The binder covers a short, largely hydrophobic strand of a Pseudomonas phage tail protein, together with the loops around it. It is a 67-residue minibinder, and it starts with its fourth strand lying along that target strand and its helix close by.

Target sequence: MKYATFNDDGRVACVYNDETVMIVPSGAYSLTQEQWDQRTALVLVDGEVAICPPPDVSGVYQWNGNKWVINADAQEQATIAQAISWRDALLRSAAMRMAPLQDAMDLGEATADEQEQLRVWKNYRVQLNRIEQQPGFPNSIEWPEPPFKDADQGD

Starting binder: GTRTYDNFPIKDPSEGYDVKVTVDDDDNIVDLEVYDKEKGKTFEAEVFNKKFSDETVEELVEEIIKQ

In silico complex, binder last:
Amino acid sequence: MKYATFNDDGRVACVYNDETVMIVPSGAYSLTQEQWDQRTALVLVDGEVAICPPPDVSGVYQWNGNKWVINADAQEQATIAQAISWRDALLRSAAMRMAPLQDAMDLGEATADEQEQLRVWKNYRVQLNRIEQQPGFPNSIEWPEPPFKDADQGD
Amino acid sequence: GTRTYDNFPIKDPSEGYDVKVTVDDDDNIVDLEVYDKEKGKTFEAEVFNKKFSDETVEELVEEIIKQ
């Protein structure tokens, strides 16, 4: 037999398999095989055990005792985190493009075109670093365009 | 990743129990084992929706052993 106990809010707290333990807490609910197989998603609502996973794996839902609702602060933090992660990926890509230009500058061998391209890439990174100051951040971000030359714009 | 704490200290109940708690990378309790030295038995539960703290571990242990 399989058993579960529940938190005050109704989410599953502990599960027990009486084949491996000899005693289960009083007030535990016996589980069907289906409920056991989905034991991470068990809730207790109106005295009944149900399988009720969050609507998705985003981590922005919270259980209110009866259903999953969006936590607005969690949603905002997830949106911010995604924007920052994307910004950091663009910064890494920019650094790769800038490194040879900077090498040419350091060696005193940069052409006028290479000097201008380095300046334009530096401005791009500055704009990336300032996305958090945009009035639309994080929900409506104006991403700066990477300043690829025509020959660098592959497919 | 998980971390396991053997012989987790508890204030109450008495010294008659050895407690092993397993915690994930987000500091959630995921497993609890309680060895009752007097009865020579181990109680084990998978744990969900519980943040790791000394107080929470002690509450879980008390629920398990007061059978």
């Amino acid at each position: 037999m399989k058993y579960a106990t529940f938190n005050d809010d109704g989410r599953v707290a502990c599960v027990y398999n009486d084949e491996t333990v000899m005693i289960v807490p009083s007030g535990a609910y016996s589980l069907t095989q289906e409920q056991w197989d989905q034991r991470t998603a068990l809730v207790l609502v109106d005295g009944e055990v149900a399988i009720c996973p969050p609507p998705d794996v985003s981590g922005v839902y919270q259980w209110n005792g009866n259903k999953w609702v969006i936590n607005a602060d969690a949603q905002e933090q997830a949106t911010i985190a995604q924007a920052i992660s994307w910004r950091d990926a663009l910064l890494r890509s920019a650094a790769m493009r800038m490194a040879p230009l900077q090498d040419a500058m350091d060696l005193g061998e940069a052409t006028a075109d290479e000097q201008e391209q380095l300046r334009v890439w530096k401005n791009y990174r500055v704009q990336l670093n300032r996305i958090e100051q945009q009035p639309g951040f994080p929900n409506s971000i104006e991403w700066p365009e990477p300043p690829f030359k025509d020959a660098d714009q592959g497919d | 990743g998980t971390r396991t704490y053997d012989n987790f200290p508890i204030k109450d109940p008495s010294e008659g129990y050895d407690v092993k708690v397993t915690v994930d990378d987000d500091d959630n309790i995921v497993d609890l084992e309680v060895y009752d030295k007097e009865k020579g038995k181990t109680f084990e539960a998978e744990v969900f929706n519980k943040k790791f703290s000394d107080e929470t571990v002690e509450e879980l242990v008390e629920e398990i052993i007061k059978q």

Structures and outcomes here all come from computational prediction, so real binding could differ. Each step makes one or more swaps in the parent, the best design up to that point, and is compared with it.

Problem: What does E44D, in the binder's fourth strand, do?

Solution: It is expected to reduce affinity greatly, and the parent stays. Glu44 only grazes the target's Tyr16, yet with the shorter Asp the binder has no reliable placement. So faint a contact does not explain the loss, though Asp's poor fit to strands may contribute.

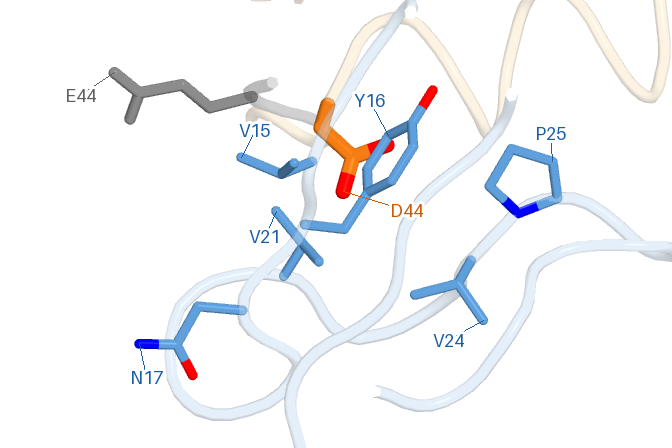
E44D overlaid on the parent's pose near target Val15, Tyr16 and Val21, with the old side chain gray, the new one orange and target residues blue. These views use one predicted model apiece and draw its polar contacts as dashes; a bond that most other predictions lack is treated as absent in the text.

Problem: How does the binder fare with E46I, F48N, K50N and L60A?

Solution: Predicted affinity falls steeply, so none is kept. In the parent, Glu46 forms a salt bridge with target Arg39, and Phe48 rests on target Val12, Ala13, Val15 and Thr40. Lys50 hydrogen-bonds to target Asn7, while Leu60 in the helix brushes target Cys14. The variant finds no dependable pose. Losing both a charge and a ring is a plausible cause, but the swaps cannot be judged separately.

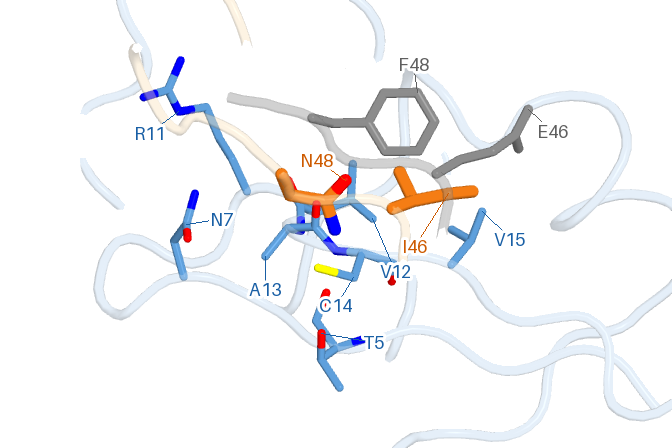
E46I and F48N overlaid on the parent's pose near target Val12, Ala13 and Val15.

Problem: What follows from V47F, in the same strand?

Solution: A large drop in affinity is expected, and the parent stands. Val47 sits against the target's Cys14, whereas the Phe variant cannot be docked with any certainty. The space between the chains may be too tight for a ring.

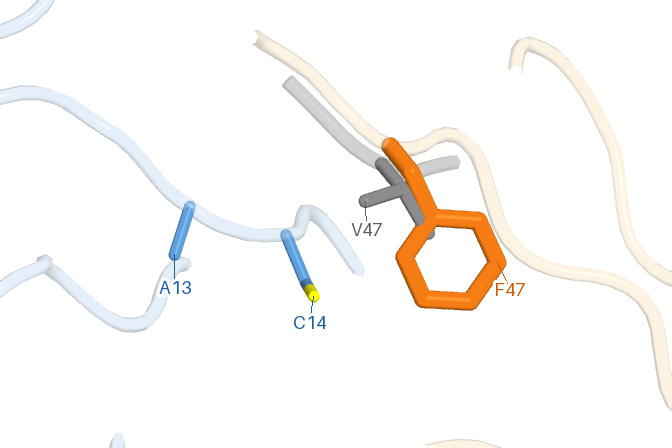
V47F beside target Ala13 and Cys14.

Problem: What happens with E46P?

Solution: This swap is expected to reduce affinity sharply and is dropped. Glu46 pairs its backbone with target Val15, and its side chain meets both Val15 and Arg39. Proline has neither a backbone NH to donate nor a charge, which probably explains why no convincing complex forms.

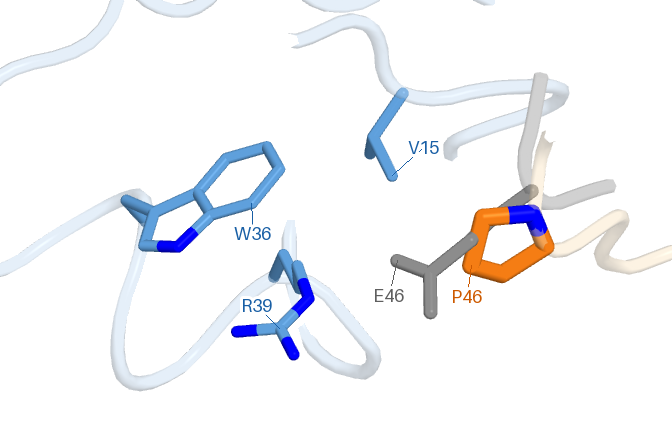
E46P with target Val15, Trp36 and Arg39.

Problem: What is the joint effect of E46D, F48H, K50E and Q67S?

Solution: The set is expected to reduce affinity heavily, leaving the parent in place. It shortens the acid facing target Arg39, puts a more polar ring against target Val12 and Val15, and reverses the charge beside target Asn7. It also trims the binder's last residue, which lies on target Ile23 and Pro25. The pose becomes uncertain, and no single swap can be blamed.

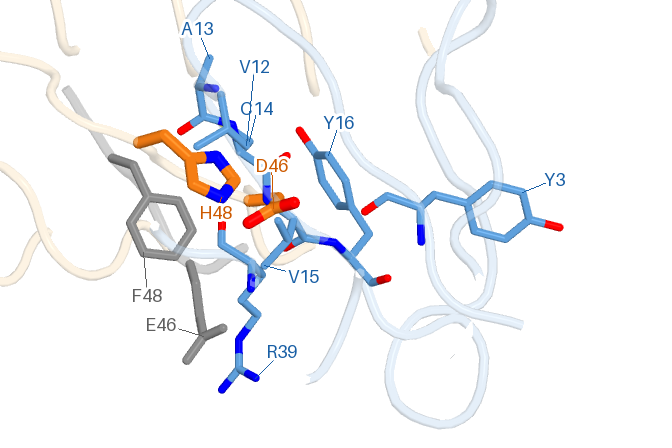
F48H and E46D overlaid on the parent's pose near target Val12, Val15 and Arg39.

Problem: Where do T42V, E44R, F48S and N49Q lead?

Solution: They lead to far lower predicted affinity and are discarded. The binder's Thr42 and Glu44 have only glancing contacts, with target Thr20 and Tyr16. Its Asn49 does more, lying against target Arg11 and hydrogen-bonding to Asn7, Arg11 and the backbone of Val12. The longer Gln may not fit that network, and Ser removes the ring next door. With no settled pose, these remain guesses.

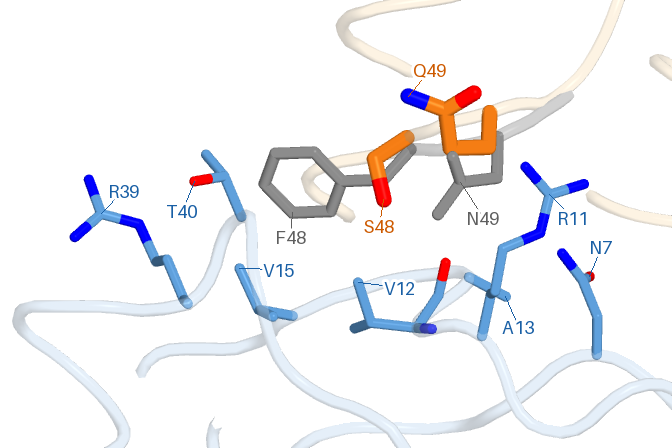
F48S and N49Q overlaid on the parent's pose near target Asn7, Arg11, Val12 and Val15.

Problem: What comes of combining T22V, E44V, V47I and F48Y?

Solution: The combination is expected to reduce affinity, so the parent remains. Binder position 22, in the second strand, has no lasting target contact either way. Val44 skims target Val15, Tyr16, Thr20 and Val21, and Ile47 meets Cys14 as Val did. Tyr48 keeps the backbone bond to target Ala13 but no longer packs against it, and Glu46 loses its packing with Val15. These modest shifts do not single out a cause.

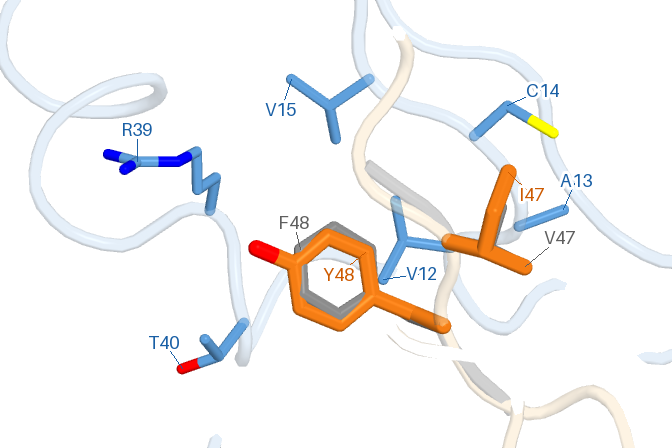
F48Y and V47I with target Val12, Ala13, Cys14 and Val15.

Problem: How does E46W compare with the parent?

Solution: Much weaker binding is predicted, and Glu46 stays. Trp cannot make the salt bridge to target Arg39, and its bulk may disturb the backbone pairing with target Val15. The binder is left without a credible position on the target.

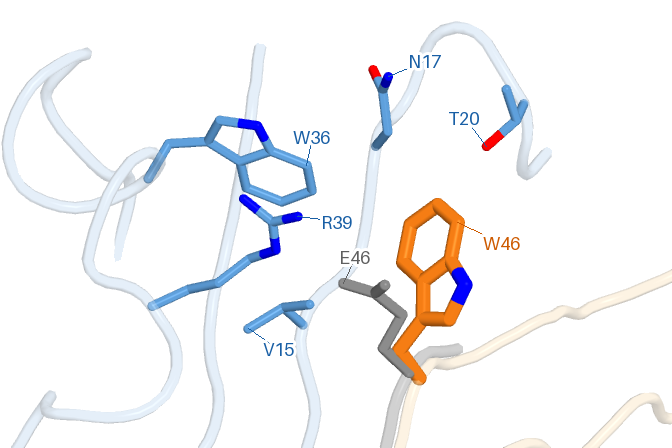
E46W among target Val15, Trp36 and Arg39.

Problem: What does F48S do on its own?

Solution: It is expected to reduce affinity by a wide margin and is not kept. Ser48 retains the backbone bond to target Ala13 and still touches Val12, but the packing against Ala13, Val15 and Thr40 is gone. A new contact between the binder's Glu63 and target Pro25 does not compensate. Backbone pairing seems insufficient here without a large side chain covering the patch.

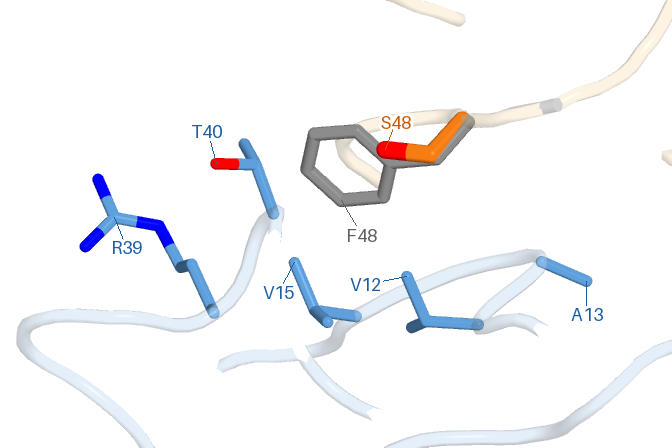
F48S facing target Val12, Ala13, Val15 and Thr40.

Problem: What results from F43Y, A45V, N49V and K50R?

Solution: Affinity is expected to drop severely, and the parent carries on. Binder Phe43 lightly touches target Ile23, and Ala45 lies on target Tyr16. In the binder's loop, Val cannot reproduce Asn49's side-chain hydrogen bonds, and Arg alters the group that reaches target Asn7. The lost polar bonds are a reasonable suspect, but the variant has no trustworthy pose to check.

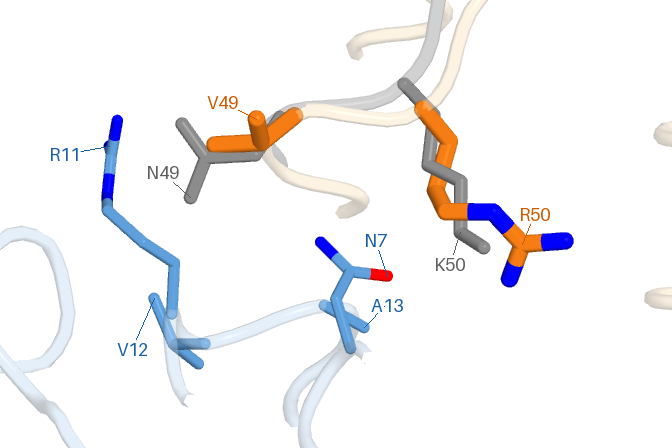
N49V and K50R with target Asn7, Arg11 and Val12.

Problem: What is the effect of Q67E, at the binder's C-terminus?

Solution: Predicted affinity is about unchanged, so Gln is retained. Gln67 rests on target Ile23 and Pro25, while Glu67 gives up both and just reaches target Ser26. These terminal contacts appear to count for little.

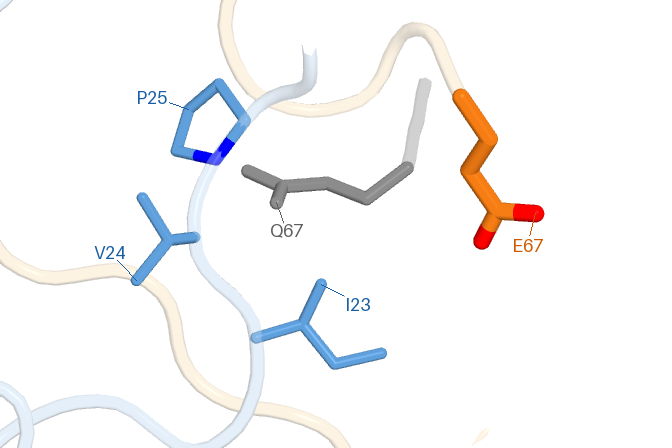
Q67E near target Ile23, Val24 and Pro25.

Problem: What does E46D do alone?

Solution: It is expected to reduce affinity, and Glu is kept. Asp46 preserves the backbone bond to target Val15 and the salt bridge to Arg39, but stops packing against either. Charge may be why it fares better than Pro or Trp, while Glu's extra methylene probably gives a closer fit and suits a strand better.

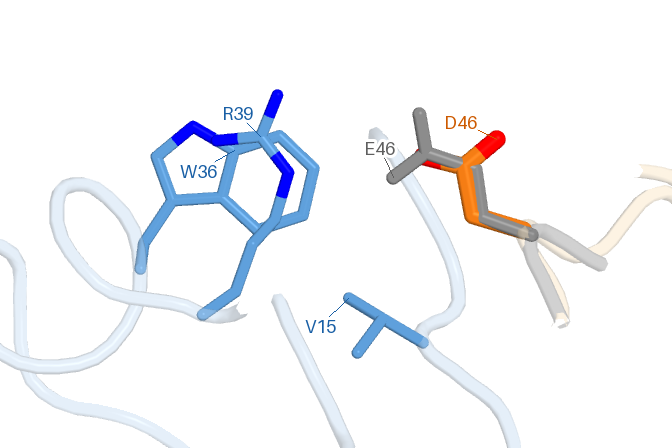
E46D with target Val15, Trp36 and Arg39.

Problem: How does F48Y behave by itself?

Solution: It is expected to leave affinity much as it is, and the parent stays. Tyr48 still covers target Val12, Val15 and Thr40 and bonds to the Ala13 backbone. Its packing with Ala13 and that of Glu46 with Val15 both disappear at no evident cost. Either ring seems to serve, which suggests that the earlier loss with T22V, E44V, V47I and F48Y involves the other swaps.

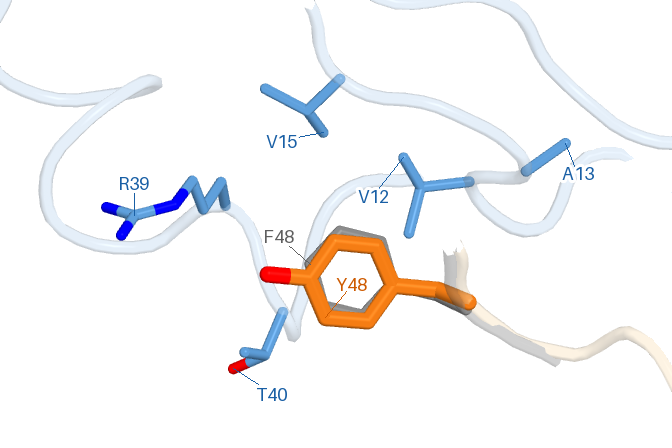
F48Y against target Val12, Ala13, Val15 and Thr40.

Problem: What happens with I64M, in the binder's helix?

Solution: The swap is expected to enhance affinity, and this design becomes the parent. Ile64 and Met64 both lie against the target's Tyr16, so a change of partner does not explain the gain. The flexible, unbranched Met may settle more easily beside the ring.

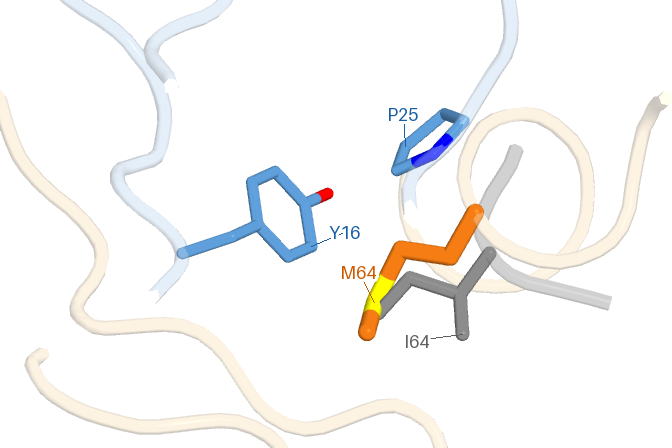
I64M with target Tyr16 and Pro25.

Problem: What does F43Y do in the Met64 design?

Solution: No real change in affinity is expected, and the swap is not adopted. In this parent Phe43 leans on target Ile23, and Tyr43 does the same. The added hydroxyl finds no hydrogen-bond partner on the target.

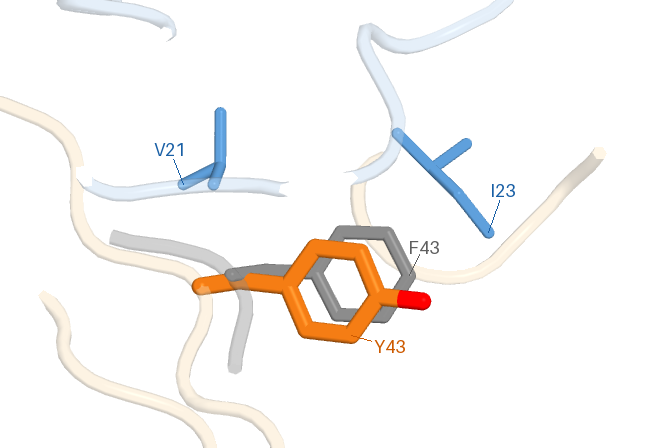
F43Y beside target Val21 and Ile23.

Problem: How do E44K, A45V, F48Q and M64K act together?

Solution: They are expected to reduce affinity drastically, so the Met64 design remains the parent. Its Glu44 grazes target Val15 and Tyr16, Ala45 meets Cys14 and Tyr16, Phe48 covers the Val12 and Val15 patch, and Met64 lies on Tyr16. The variant has no well-defined pose. Putting polar Gln and Lys at hydrophobic contacts is a likely cause, in line with F48S, though no swap is isolated.

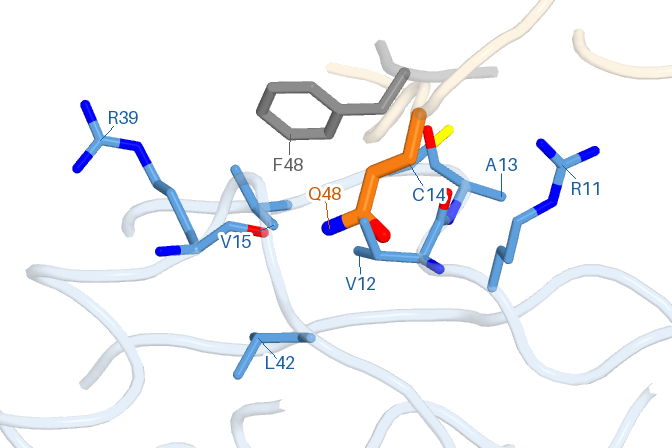
F48Q overlaid on the parent's pose near target Val12, Ala13, Val15 and Arg39.

Problem: What is the outcome of F43Y, A45I, F48Y and K50Q?

Solution: Together they are expected to enhance affinity, and all pass into the new parent. The ring at binder position 43 moves from target Ile23 to Val21 and Met22, and the unchanged Glu44 gains a backbone hydrogen bond with target Thr20. Ile45 brings a larger side chain to target Cys14 and Tyr16. Tyr48 holds Val12, Val15 and Thr40 but no longer packs with Arg39, and Gln50 bonds to the target's Ala13 backbone where Lys bonded to Asn7. Glu46 loses its packing with Val15, and Met64 its packing with Tyr16.

Both Tyr swaps are neutral alone, so the gain may come from Ile45, Gln50 or the combination, perhaps through the extended backbone pairing.

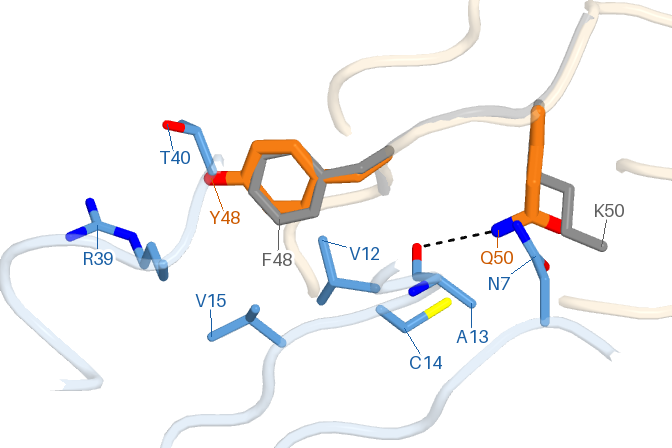
F48Y and K50Q with target Asn7, Val12, Ala13, Val15 and Thr40.

Problem: What follows from Y43F, Y48F, Q50S and M64L?

Solution: Lower affinity is expected, and the parent is kept. Phe43 touches target Met22 but not Val21, and the short Ser50 loses the bond to the Ala13 backbone, merely brushing Asn7. Leu64 skims target Tyr16, where Met64 skims Met22 and Ile23. Packing of Phe48 with Ala13 and of Glu46 with Val15 returns without rescuing the design. The lost hydrogen bond may matter, but the swaps are not separated.

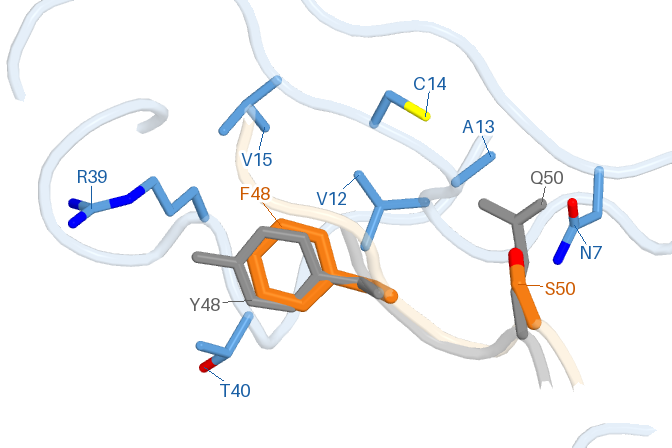
Y48F and Q50S with target Asn7, Val12, Ala13 and Val15.

The best design overall carries I64M together with F43Y, A45I, F48Y and K50Q. Its interface is modelled with confidence, and it is expected to bind more tightly than the starting binder.

Final binder: GTRTYDNFPIKDPSEGYDVKVTVDDDDNIVDLEVYDKEKGKTYEIEVYNQKFSDETVEELVEEMIKQ

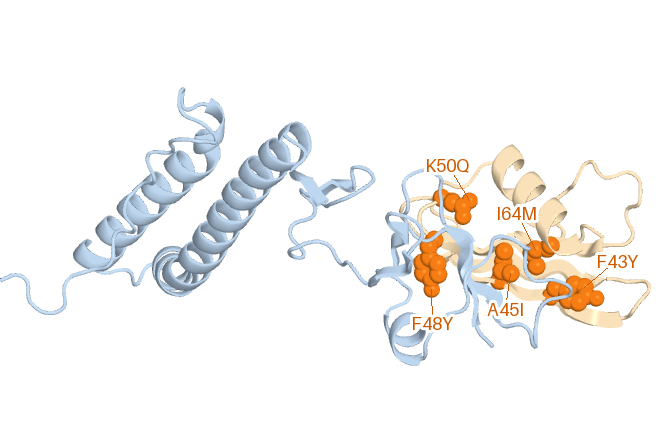
The whole final complex, with the target pale blue, the binder pale orange and side chains that differ from the start as orange spheres.

For this target, the predictions favor a binder strand whose backbone bonds to target Thr20, Val15 and Ala13 from positions 44, 46 and 48. They favor Glu at 46, facing target Arg39, and an aromatic ring at 48, either Phe or Tyr, over target Val12, Val15 and Thr40. Val suits position 47 against target Cys14. Asn49 is worth keeping for its bonds to target Asn7, Arg11 and Val12, though it is never changed alone.

Met is preferred to Ile at 64 when that swap is made alone. Tyr43 on target Val21 and Met22, Ile45 on Cys14 and Tyr16, and Gln50 reaching Ala13 are supported only as part of a group. The predictions disfavor Asp at 44, Pro, Trp or Asp at 46, Phe at 47, and a small polar residue such as Ser in place of the ring at 48.